A phenylalanine in a loop of the target, 5-formyltetrahydrofolate cyclo-ligase from Helicobacter, sits where two helices of a 93-residue minibinder meet the protein. Experiments play no part here: every structure and every effect on binding is computed.

Target sequence: MESQKSEFRKYCKISLEKLSKAQNKIFLDSKLQRNLLIILSQEIQHLRKKTKRPLKILLYYPLAIEFNGKKVLKTLRKQKNIEIFLPFMGDISFKIVKFRLPLHREKFGVLQPSNSYRKINLIDIAIIPVIGIDNQFKRIGFGKGMYDRFFNTQKKIPRILFICRGIFYSSLNITQYHDIKGNSLITPFVALCPKDKYDNMDVCKLRIIRTCCWRRKLPLFTKTFSG

Starting binder: MSEEELEKLLKEAKKELKKAKKEKKDDDDSEYMKIFRNYQTRILKILKGMKPNDLFLFLFMFLSKSFDNDDEFDEFEEFVQSFFKLLIEKLQK

Modelled complex:
């Protein structure tokens, strides 16, 4: 008997495959990149008020149906006091390693940095792909729960920015207690966040993050949008 | 079909909102906002009755095809975000 989560996940996958068709994908990713850079700049500025140490930002290497963030990676590499991290797939485990060149193809074709045995105990901002969210603003992914397991081992939970080429929302609570909750969901045409705190209820109320008038206020922004 | 009506309506909205913005006096945006809300209402009517996630998918597919570049979309971004605000509010009732 299929669960409601399994049925929702199937719907999300099929829908994202439709969105990933070549012509739509290029424009969608352009809009998503813009929204991500705006919101990421806001998160960085906020954290800079609280600390002067280098900020640790987790990105990801995209699957075909996921936003391609390579230009965001390039933009962040130019910024001082930012350290970039990527997922690393070992033989049997998922871990986080500092970004460095060269990248290597692992046996499933995904590019990743060289392995590192340095333990990563802090991420400030994590950019995490989802295929949907539920009514608790929790992640629906491809089912392995690798991000959920990693962040459950961290002393401090980062600011979590969900990325998706679409909006797929479950009005039901279909996640578990240990599934990660996001601070925002960033899509090509709109960005969402839960309304602030006191959500002792089962359902998060949502707010739109306005991005339409921010271009000129974000210096990180001006150098990365040239053609 | 509803897709053809939406495409026609979006093209019309793009034209009329651009015209109204160009003709707007510095301190008077009342005609622009009247046109803005008129098109929001008409688009919502076409989309009435769709399941929320199907609606989101349809709009994302349609919007992705409706603009040639970021600069063209930027003229409409406030309209699009305001429209999604209404949809999100309805989703959560």
């Amino acid at each position: 008997m299929e669960s409601q989560k399994s049925e929702f996940r199937k719907y999300c996958k099929i829908s994202l495959e439709k969105l990933s068709k070549a012509q739509n994908k290029i424009f969608l990713d352009s809009k998503l990149q813009r929204n991500l850079l705006i919101i990421l700049s806001q998160e960085i500025q906020h954290l800079r008020k609280k600390t002067k140490r280098p900020l640790k930002i987790l990105l990801y290497y995209p699957l075909a149906i996921e936003f391609n963030g390579k230009k965001v990676l390039k933009t962040l590499r130019k910024q001082k006091n930012i350290e970039i991290f990527l997922p690393f797939m070992g033989d049997i485990s998922f871990k986080i390693v500092k970004f460095r060149l060269p990248l290597h193809r692992e046996k499933f074709g995904v590019l990743q940095p060289s392995n590192s045995y340095r333990k990563i105990n802090l991420i400030d901002i994590a950019i995490i792909p989802v295929i949907g969210i539920d009514n608790q603003f929790k992640r629906i992914g491809f089912g392995k729960g690798m991000y959920d397991r990693f962040f459950n081992t961290q002393k401090k939970i980062p600011r979590i920015l969900f990325i998706c080429r679409g909006i797929f929302y479950s009005s039901l609570n279909i996640t578990q207690y240990h599934d990660i909750k996001g601070n925002s969901l960033i899509t090509p045409f709109v960005a969402l966040c839960p309304k602030d705190k006191y959500d002792n209820m089962d359902v998060c109320k949502l707010r739109i993050i306005r991005t339409c008038c921010w271009r000129r206020k974000l210096p990180l922004f001006t150098k990365t949008f040239s053609g | 079909m509803s897709e053809e009506e939406l495409e026609k309506l979006l093209k019309e909205a793009k034209k009329e909102l651009k015209k109204a913005k160009k003709e707007k006096k510095d301190d008077d945006d009342s005609e622009y906002m009247k046109i803005f809300r008129n098109y929001q209402t008409r688009i919502l009517k076409i989309l009435k009755g769709m399941k929320p996630n199907d609606l989101f998918l349809f709009l994302f597919m349609f919007l992705s095809k409706s603009f040639d570049n970021d600069d063209e979309f930027d003229e409409f971004e406030e309209f699009v975000q305001s429209f999604f605000k209404l949809l999100i509010e309805k989703l959560q009732k």

That phenylalanine is the target's Phe189, touched by binder helices 3 and 4. Helix 3 also reaches target Tyr11, Leu19 and the stretch from Arg165 to Tyr169. Helix 4 runs from target Phe27 and Lys31 across Val190 to Leu206. Each candidate is an edit to the running best, which begins as the starting binder.

## Candidate 1: Q81K

Does Q81K leave predicted binding intact?

Result: Yes, essentially untouched. Gln81, in binder helix 4, hydrogen-bonds to target Thr211, whereas lysine only grazes Cys213. The binder's Asp74 also loses its salt bridge to target Arg34, and Glu77 its contact with Cys212. None of these links appears essential.

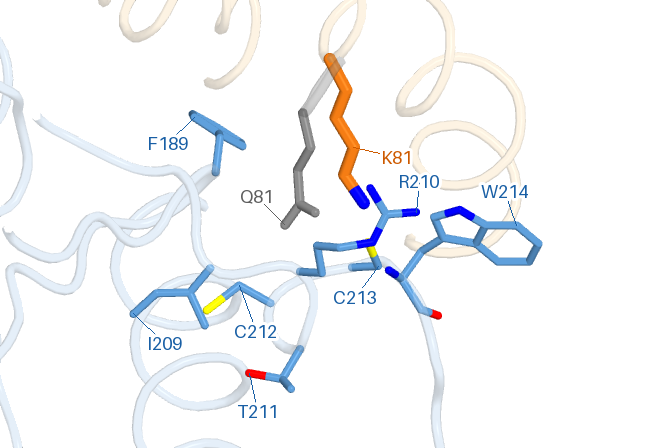
Q81K near target Thr211 and Cys213, with the old side chain gray, the new one orange and target residues blue. The close-ups each come from a single predicted structure, whose polar contacts are dashed; only those that persist from model to model count as bonds in the text.

## Candidate 2: Q81N

How does Q81N compare with the running best in predicted affinity?

Result: It falls short. The shorter amide still hydrogen-bonds to target Thr211, but far away the binder's Asn53 and Asp54 lose their backbone hydrogen bonds to Tyr11, and Asn53 its bond to Tyr169. A new Asn53 bond to Tyr11 and extra Phe56 contacts do not compensate. Reaching Thr211 with a shorter arm may strain the fit.

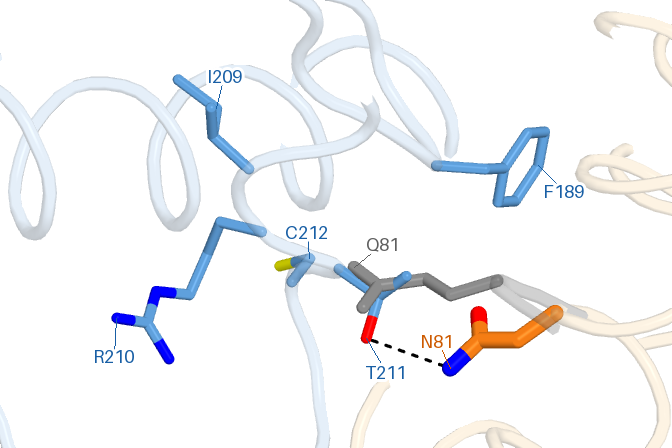
Q81N beside target Arg210, Thr211 and Cys212.

## Candidate 3: Q92D

Suppose Q92D is introduced. What happens to modelled binding?

Result: Probably little change. Gln92, at the end of binder helix 4, hydrogen-bonds to the backbone of target Cys204 and Leu206. Aspartate keeps only the contact with Lys205, which suggests that those bonds add little.

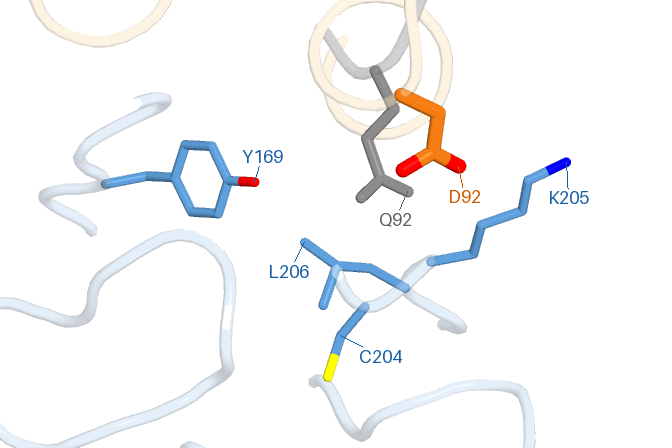
Q92D beside target Cys204, Lys205 and Leu206.

## Candidate 4: F84N

How does predicted binding shift if the binder takes on F84N?

Result: It weakens sharply. Phe84, in binder helix 4, rests against target Val190. Asparagine keeps that contact and hydrogen-bonds to the Phe189 backbone, but the binder shifts, and Asn53 and Asp54 lose links around target Tyr11 and Tyr169. A polar amide probably makes poor cover for this hydrophobic patch.

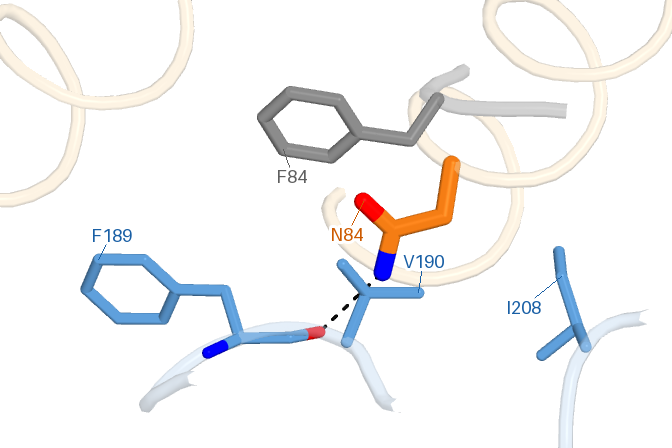
F84N with target Phe189, Val190 and Ile208.

## Candidate 5: F84I

In which direction does F84I push predicted binding?

Result: Nowhere; it stays put. Isoleucine touches target Phe189 as well as Val190, while binder Asp74 loses its salt bridge to Arg34. A branched hydrocarbon apparently serves as well as an aromatic ring.

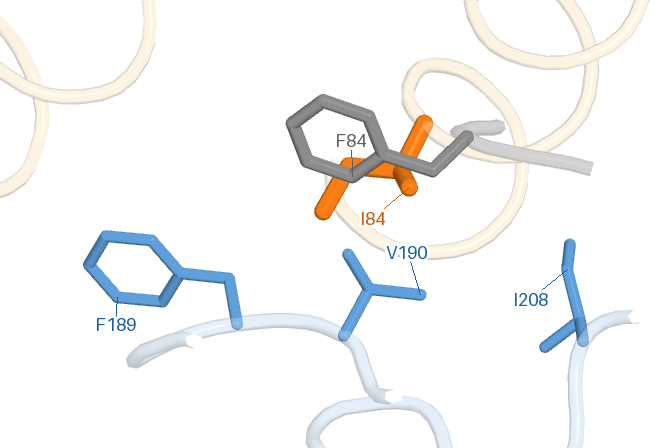
F84I against target Phe189 and Val190.

## Candidate 6: Q81M

What happens to computed binding when the binder carries Q81M?

Result: It probably stays level. Methionine trades the hydrogen bond to target Thr211 for nonpolar contact with Val190. Glutamine, lysine and methionine all serve where asparagine does not, so length may matter more than polarity.

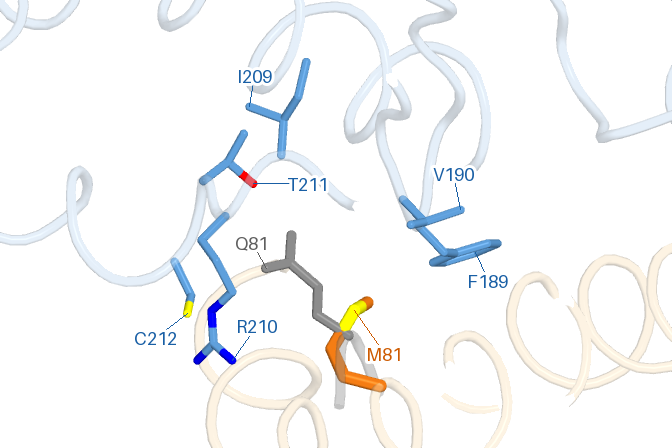
Q81M near target Val190 and Thr211.

## Candidate 7: Q92M

Does Q92M preserve predicted binding?

Result: Yes, with little difference. Methionine gives up glutamine's hydrogen bonds and lies against target Tyr169 and Leu206, while binder Gln81 gains a bond to the Phe189 backbone. This end of the helix seems to accept nonpolar and polar contacts alike.

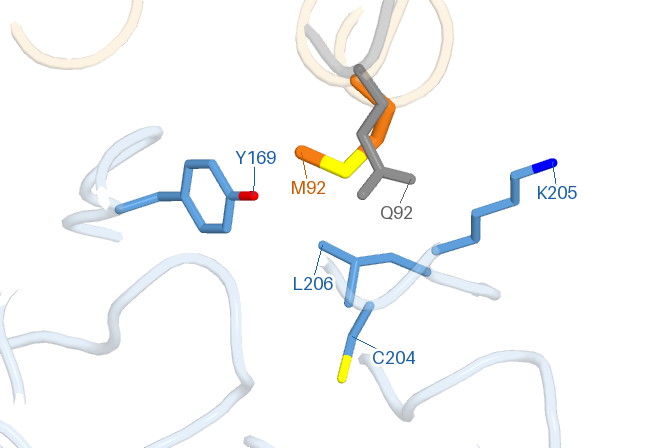
Q92M beside target Tyr169 and Leu206.

## Candidate 8: N53D

How does the expected affinity of N53D compare with that of the running best?

Result: It is lower. Asn53, in binder helix 3, lies against target Tyr11, bonds to it through the backbone, and hydrogen-bonds to the Tyr169 backbone. Aspartate merely brushes Tyr11. Binder Asp54 also loses its backbone bond to Tyr11, and Gln92 its contact with Lys205. A carboxylate cannot donate a hydrogen bond as an amide can, and its charge may be unwelcome among these aromatic residues.

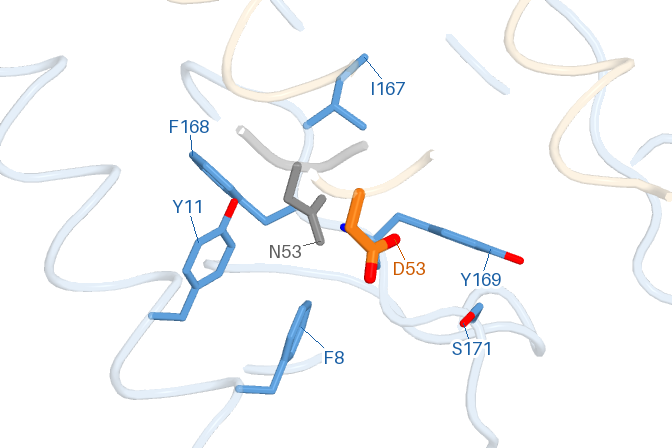
N53D among target Tyr11, Phe168 and Tyr169.

## Candidate 9: S64V

If S64V is introduced, what becomes of predicted binding?

Result: It hardly changes. Ser64, in binder helix 3, touches target Leu28. Valine reaches Asn24 too, but binder Phe67 loses contact with Phe27, so the gain and loss may cancel.

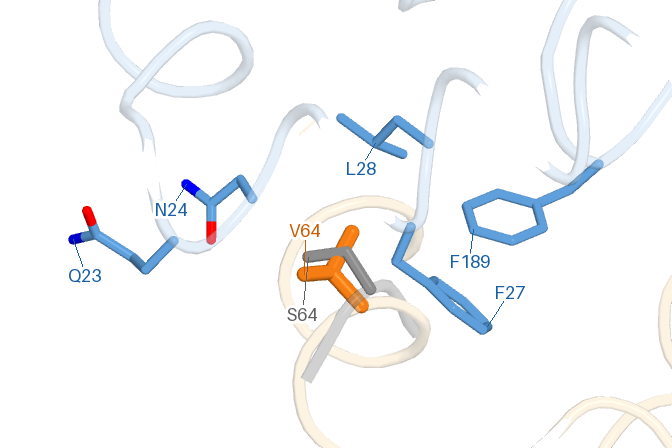
S64V near target Asn24, Phe27 and Leu28.

## Candidate 10: F84V

How does modelled binding shift with F84V?

Result: It probably does not shift. Valine still covers target Val190, and binder Gln81 gains a bond to the Phe189 backbone. Asn53 and Asp54 lose the same links as with F84N, so those losses alone cannot explain that large drop. Polarity at position 84 is the likelier cause.

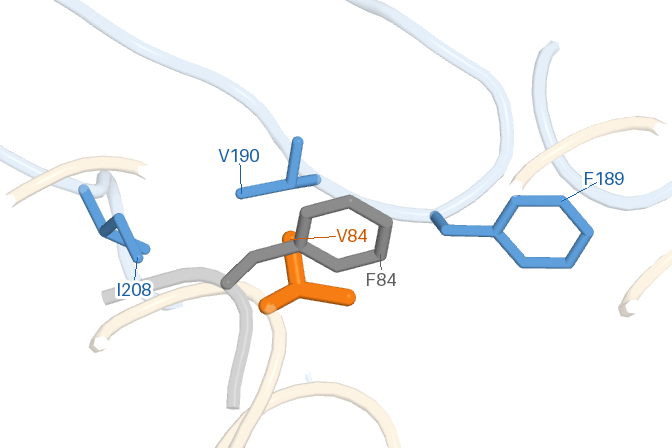
F84V with target Phe189, Val190 and Ile208.

## Candidate 11: F73H

Which way does F73H move predicted binding?

Result: Neither way. Phe73, in binder helix 4, nestles against target Phe27, Lys31 and Phe189, whereas histidine makes no lasting contact. The binder shifts, and its Glu77 leaves Cys212 to pair with Lys31 and touch Phe189, perhaps making up for the lost ring.

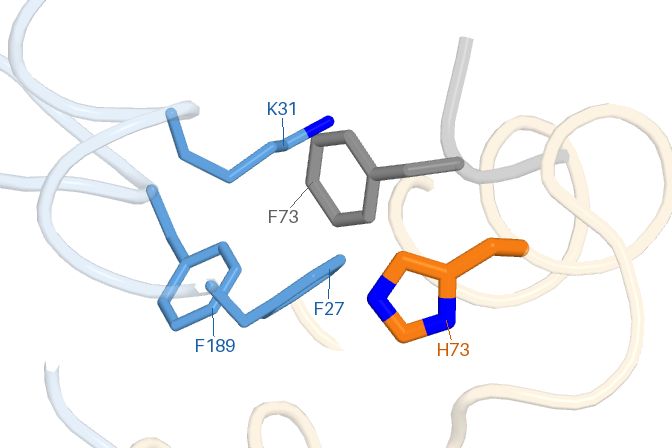
F73H near target Phe27, Lys31 and Phe189.

## Candidate 12: F73S

What happens to predicted binding when the binder carries F73S?

Result: It stays about level. Serine also loses the ring's contacts, and the binder shifts again, giving up the links from its Asp74 to target Arg34 and from Glu77 to Cys212. Nothing new replaces them, so the contacts do not explain this tolerance.

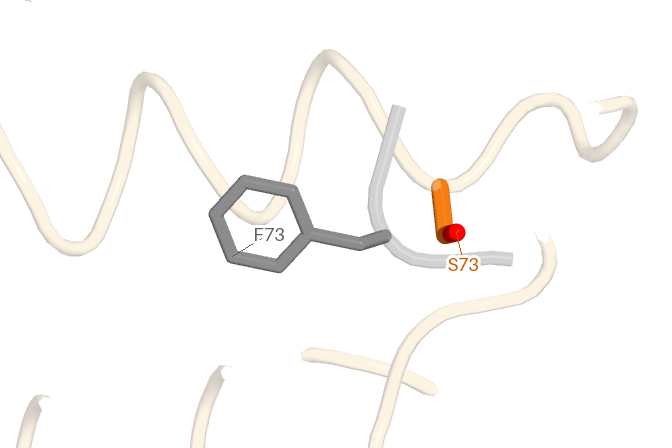
F73S, with the old binder laid onto the new pose and no target residue near enough to draw.

## Candidate 13: N69L

Does N69L leave computed binding intact?

Result: Yes, much as it was. Asn69, in the binder loop between helices 3 and 4, only skims target Phe27. Leucine settles against that ring, a sensible nonpolar pairing that may be too peripheral to matter.

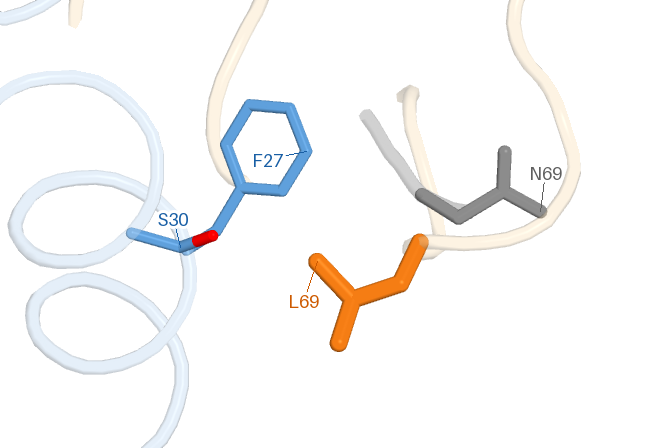
N69L near target Phe27 and Ser30.

## Candidate 14: Q92E

How does Q92E compare with the running best in predicted affinity?

Result: It matches closely. Glutamate keeps the contact with target Lys205 and the hydrogen bond to the Leu206 backbone, but loses the bond to Cys204. Binder Gln81 gains a bond to the Phe189 backbone. Position 92 again looks permissive.

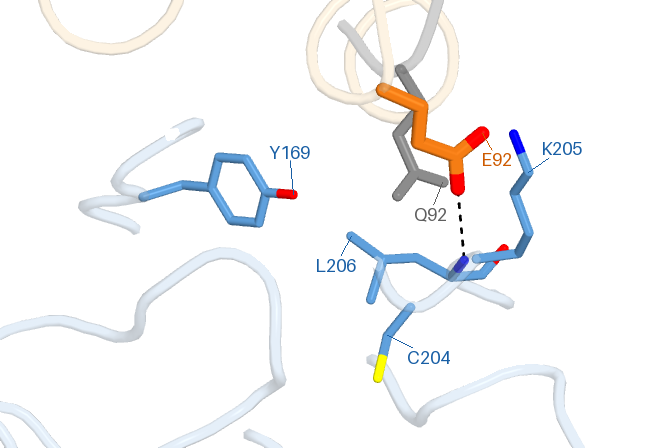
Q92E beside target Cys204, Lys205 and Leu206.

## Candidate 15: F73Y

Suppose F73Y is introduced. What happens to modelled binding?

Result: It likely improves, and this candidate becomes the running best. Tyrosine touches the same target residues as phenylalanine: Phe27, Lys31 and Phe189. Its hydroxyl may suit the polar surroundings of Lys31 while its ring stays in place, something neither histidine nor serine offers. No new hydrogen bond from it appears, so the contacts leave the cause open.

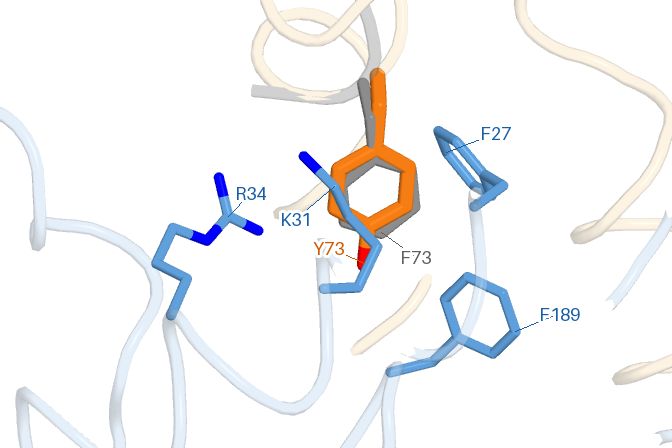
F73Y among target Phe27, Lys31, Arg34 and Phe189.

## Candidate 16: S64A

How does predicted binding shift if the binder, now carrying Tyr73, takes on S64A?

Result: It probably strengthens, and the edit is carried forward. In the running best, Ser64 touches target Asn24 and Leu28 and hydrogen-bonds to Asn24. Alanine keeps both contacts without the bond, while binder Leu91 loses touch with Tyr169. Alanine favors helices and puts no hydroxyl against Leu28. Valine, tried before Tyr73 was present, brings no gain, perhaps because it is bulkier and less suited to a helix.

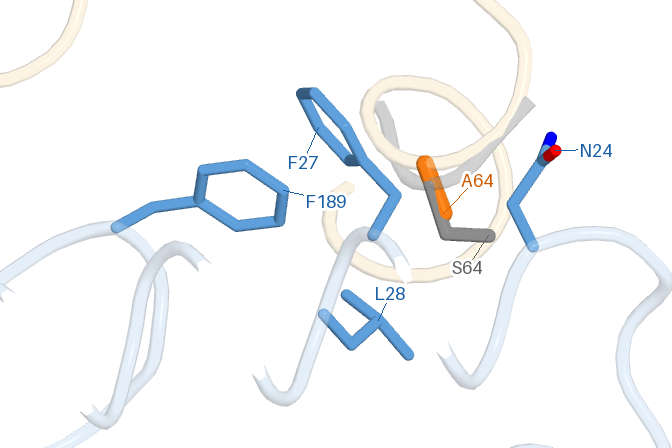
S64A beside target Asn24 and Leu28.

## Candidate 17: E78D

In which direction does E78D push predicted binding?

Result: It holds steady. Like glutamate, aspartate at this helix 4 position forms a salt bridge with target Arg210 and touches Cys212. Binder Leu91 also regains contact with Tyr169. Either length of acid seems able to reach the flexible arginine.

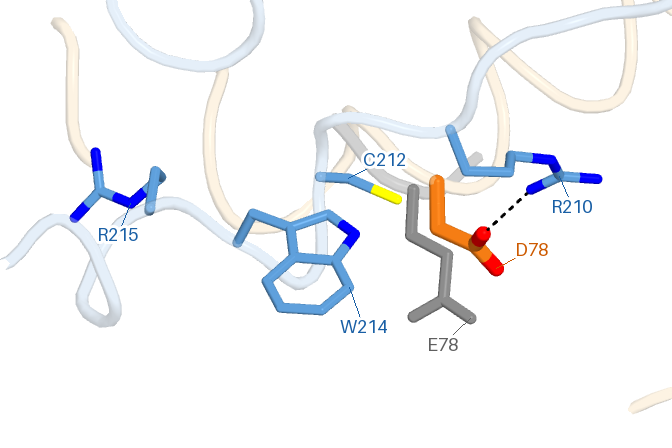
E78D beside target Arg210 and Cys212.

## Candidate 18: F60D

What happens to computed binding when the binder carries F60D?

Result: It deteriorates greatly. Phe60, in binder helix 3, fills a pocket lined by target Arg165, Gly166, Ile167, Thr187, Pro188 and Phe189. Aspartate makes only glancing contacts there, and binder Val80 also leaves Phe189. The edit probably empties the pocket and places a charge in largely nonpolar surroundings, a cost that nearby Arg165 does not offset.

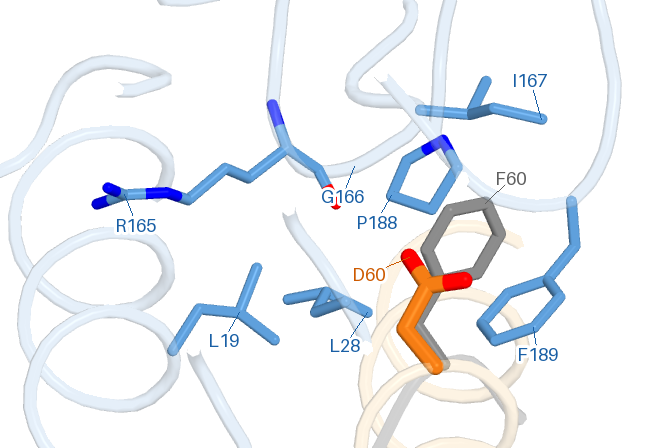
F60D near target Arg165, Gly166, Ile167, Pro188 and Phe189.

## The overall best

The best design carries S64A/F73Y. It is predicted to bind better than the starting binder, and its interface is modelled with confidence.

Final binder: MSEEELEKLLKEAKKELKKAKKEKKDDDDSEYMKIFRNYQTRILKILKGMKPNDLFLFLFMFLAKSFDNDDEYDEFEEFVQSFFKLLIEKLQK

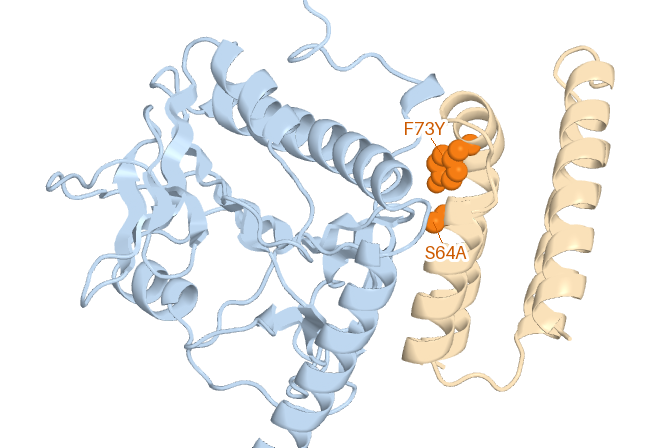
The final complex, with the target pale blue, the binder pale orange and the side chains changed by S64A/F73Y as orange spheres.

## What this target wants

The predictions favor a hydrophobic core around target Phe189. Keep binder Phe60 in its pocket, and keep a nonpolar side chain at position 84 over Val190, where phenylalanine, isoleucine and valine all serve. Aspartate at 60 and asparagine at 84 bring the largest predicted losses.

Beside that core, the predictions favor tyrosine at binder position 73, against target Phe27 and Lys31, and alanine at 64, against Asn24 and Leu28. They prefer the neutral Asn53 to aspartate near target Tyr11 and Tyr169, and a long side chain to asparagine at position 81.

The edges allow more freedom. Binder position 92 accepts amide, acidic and nonpolar side chains, 69 accepts leucine, and 78 pairs with target Arg210 through either acid. Adding contacts at these edges brings no predicted gain, and no new hydrogen bond in these models makes up for lost hydrophobic cover at position 84.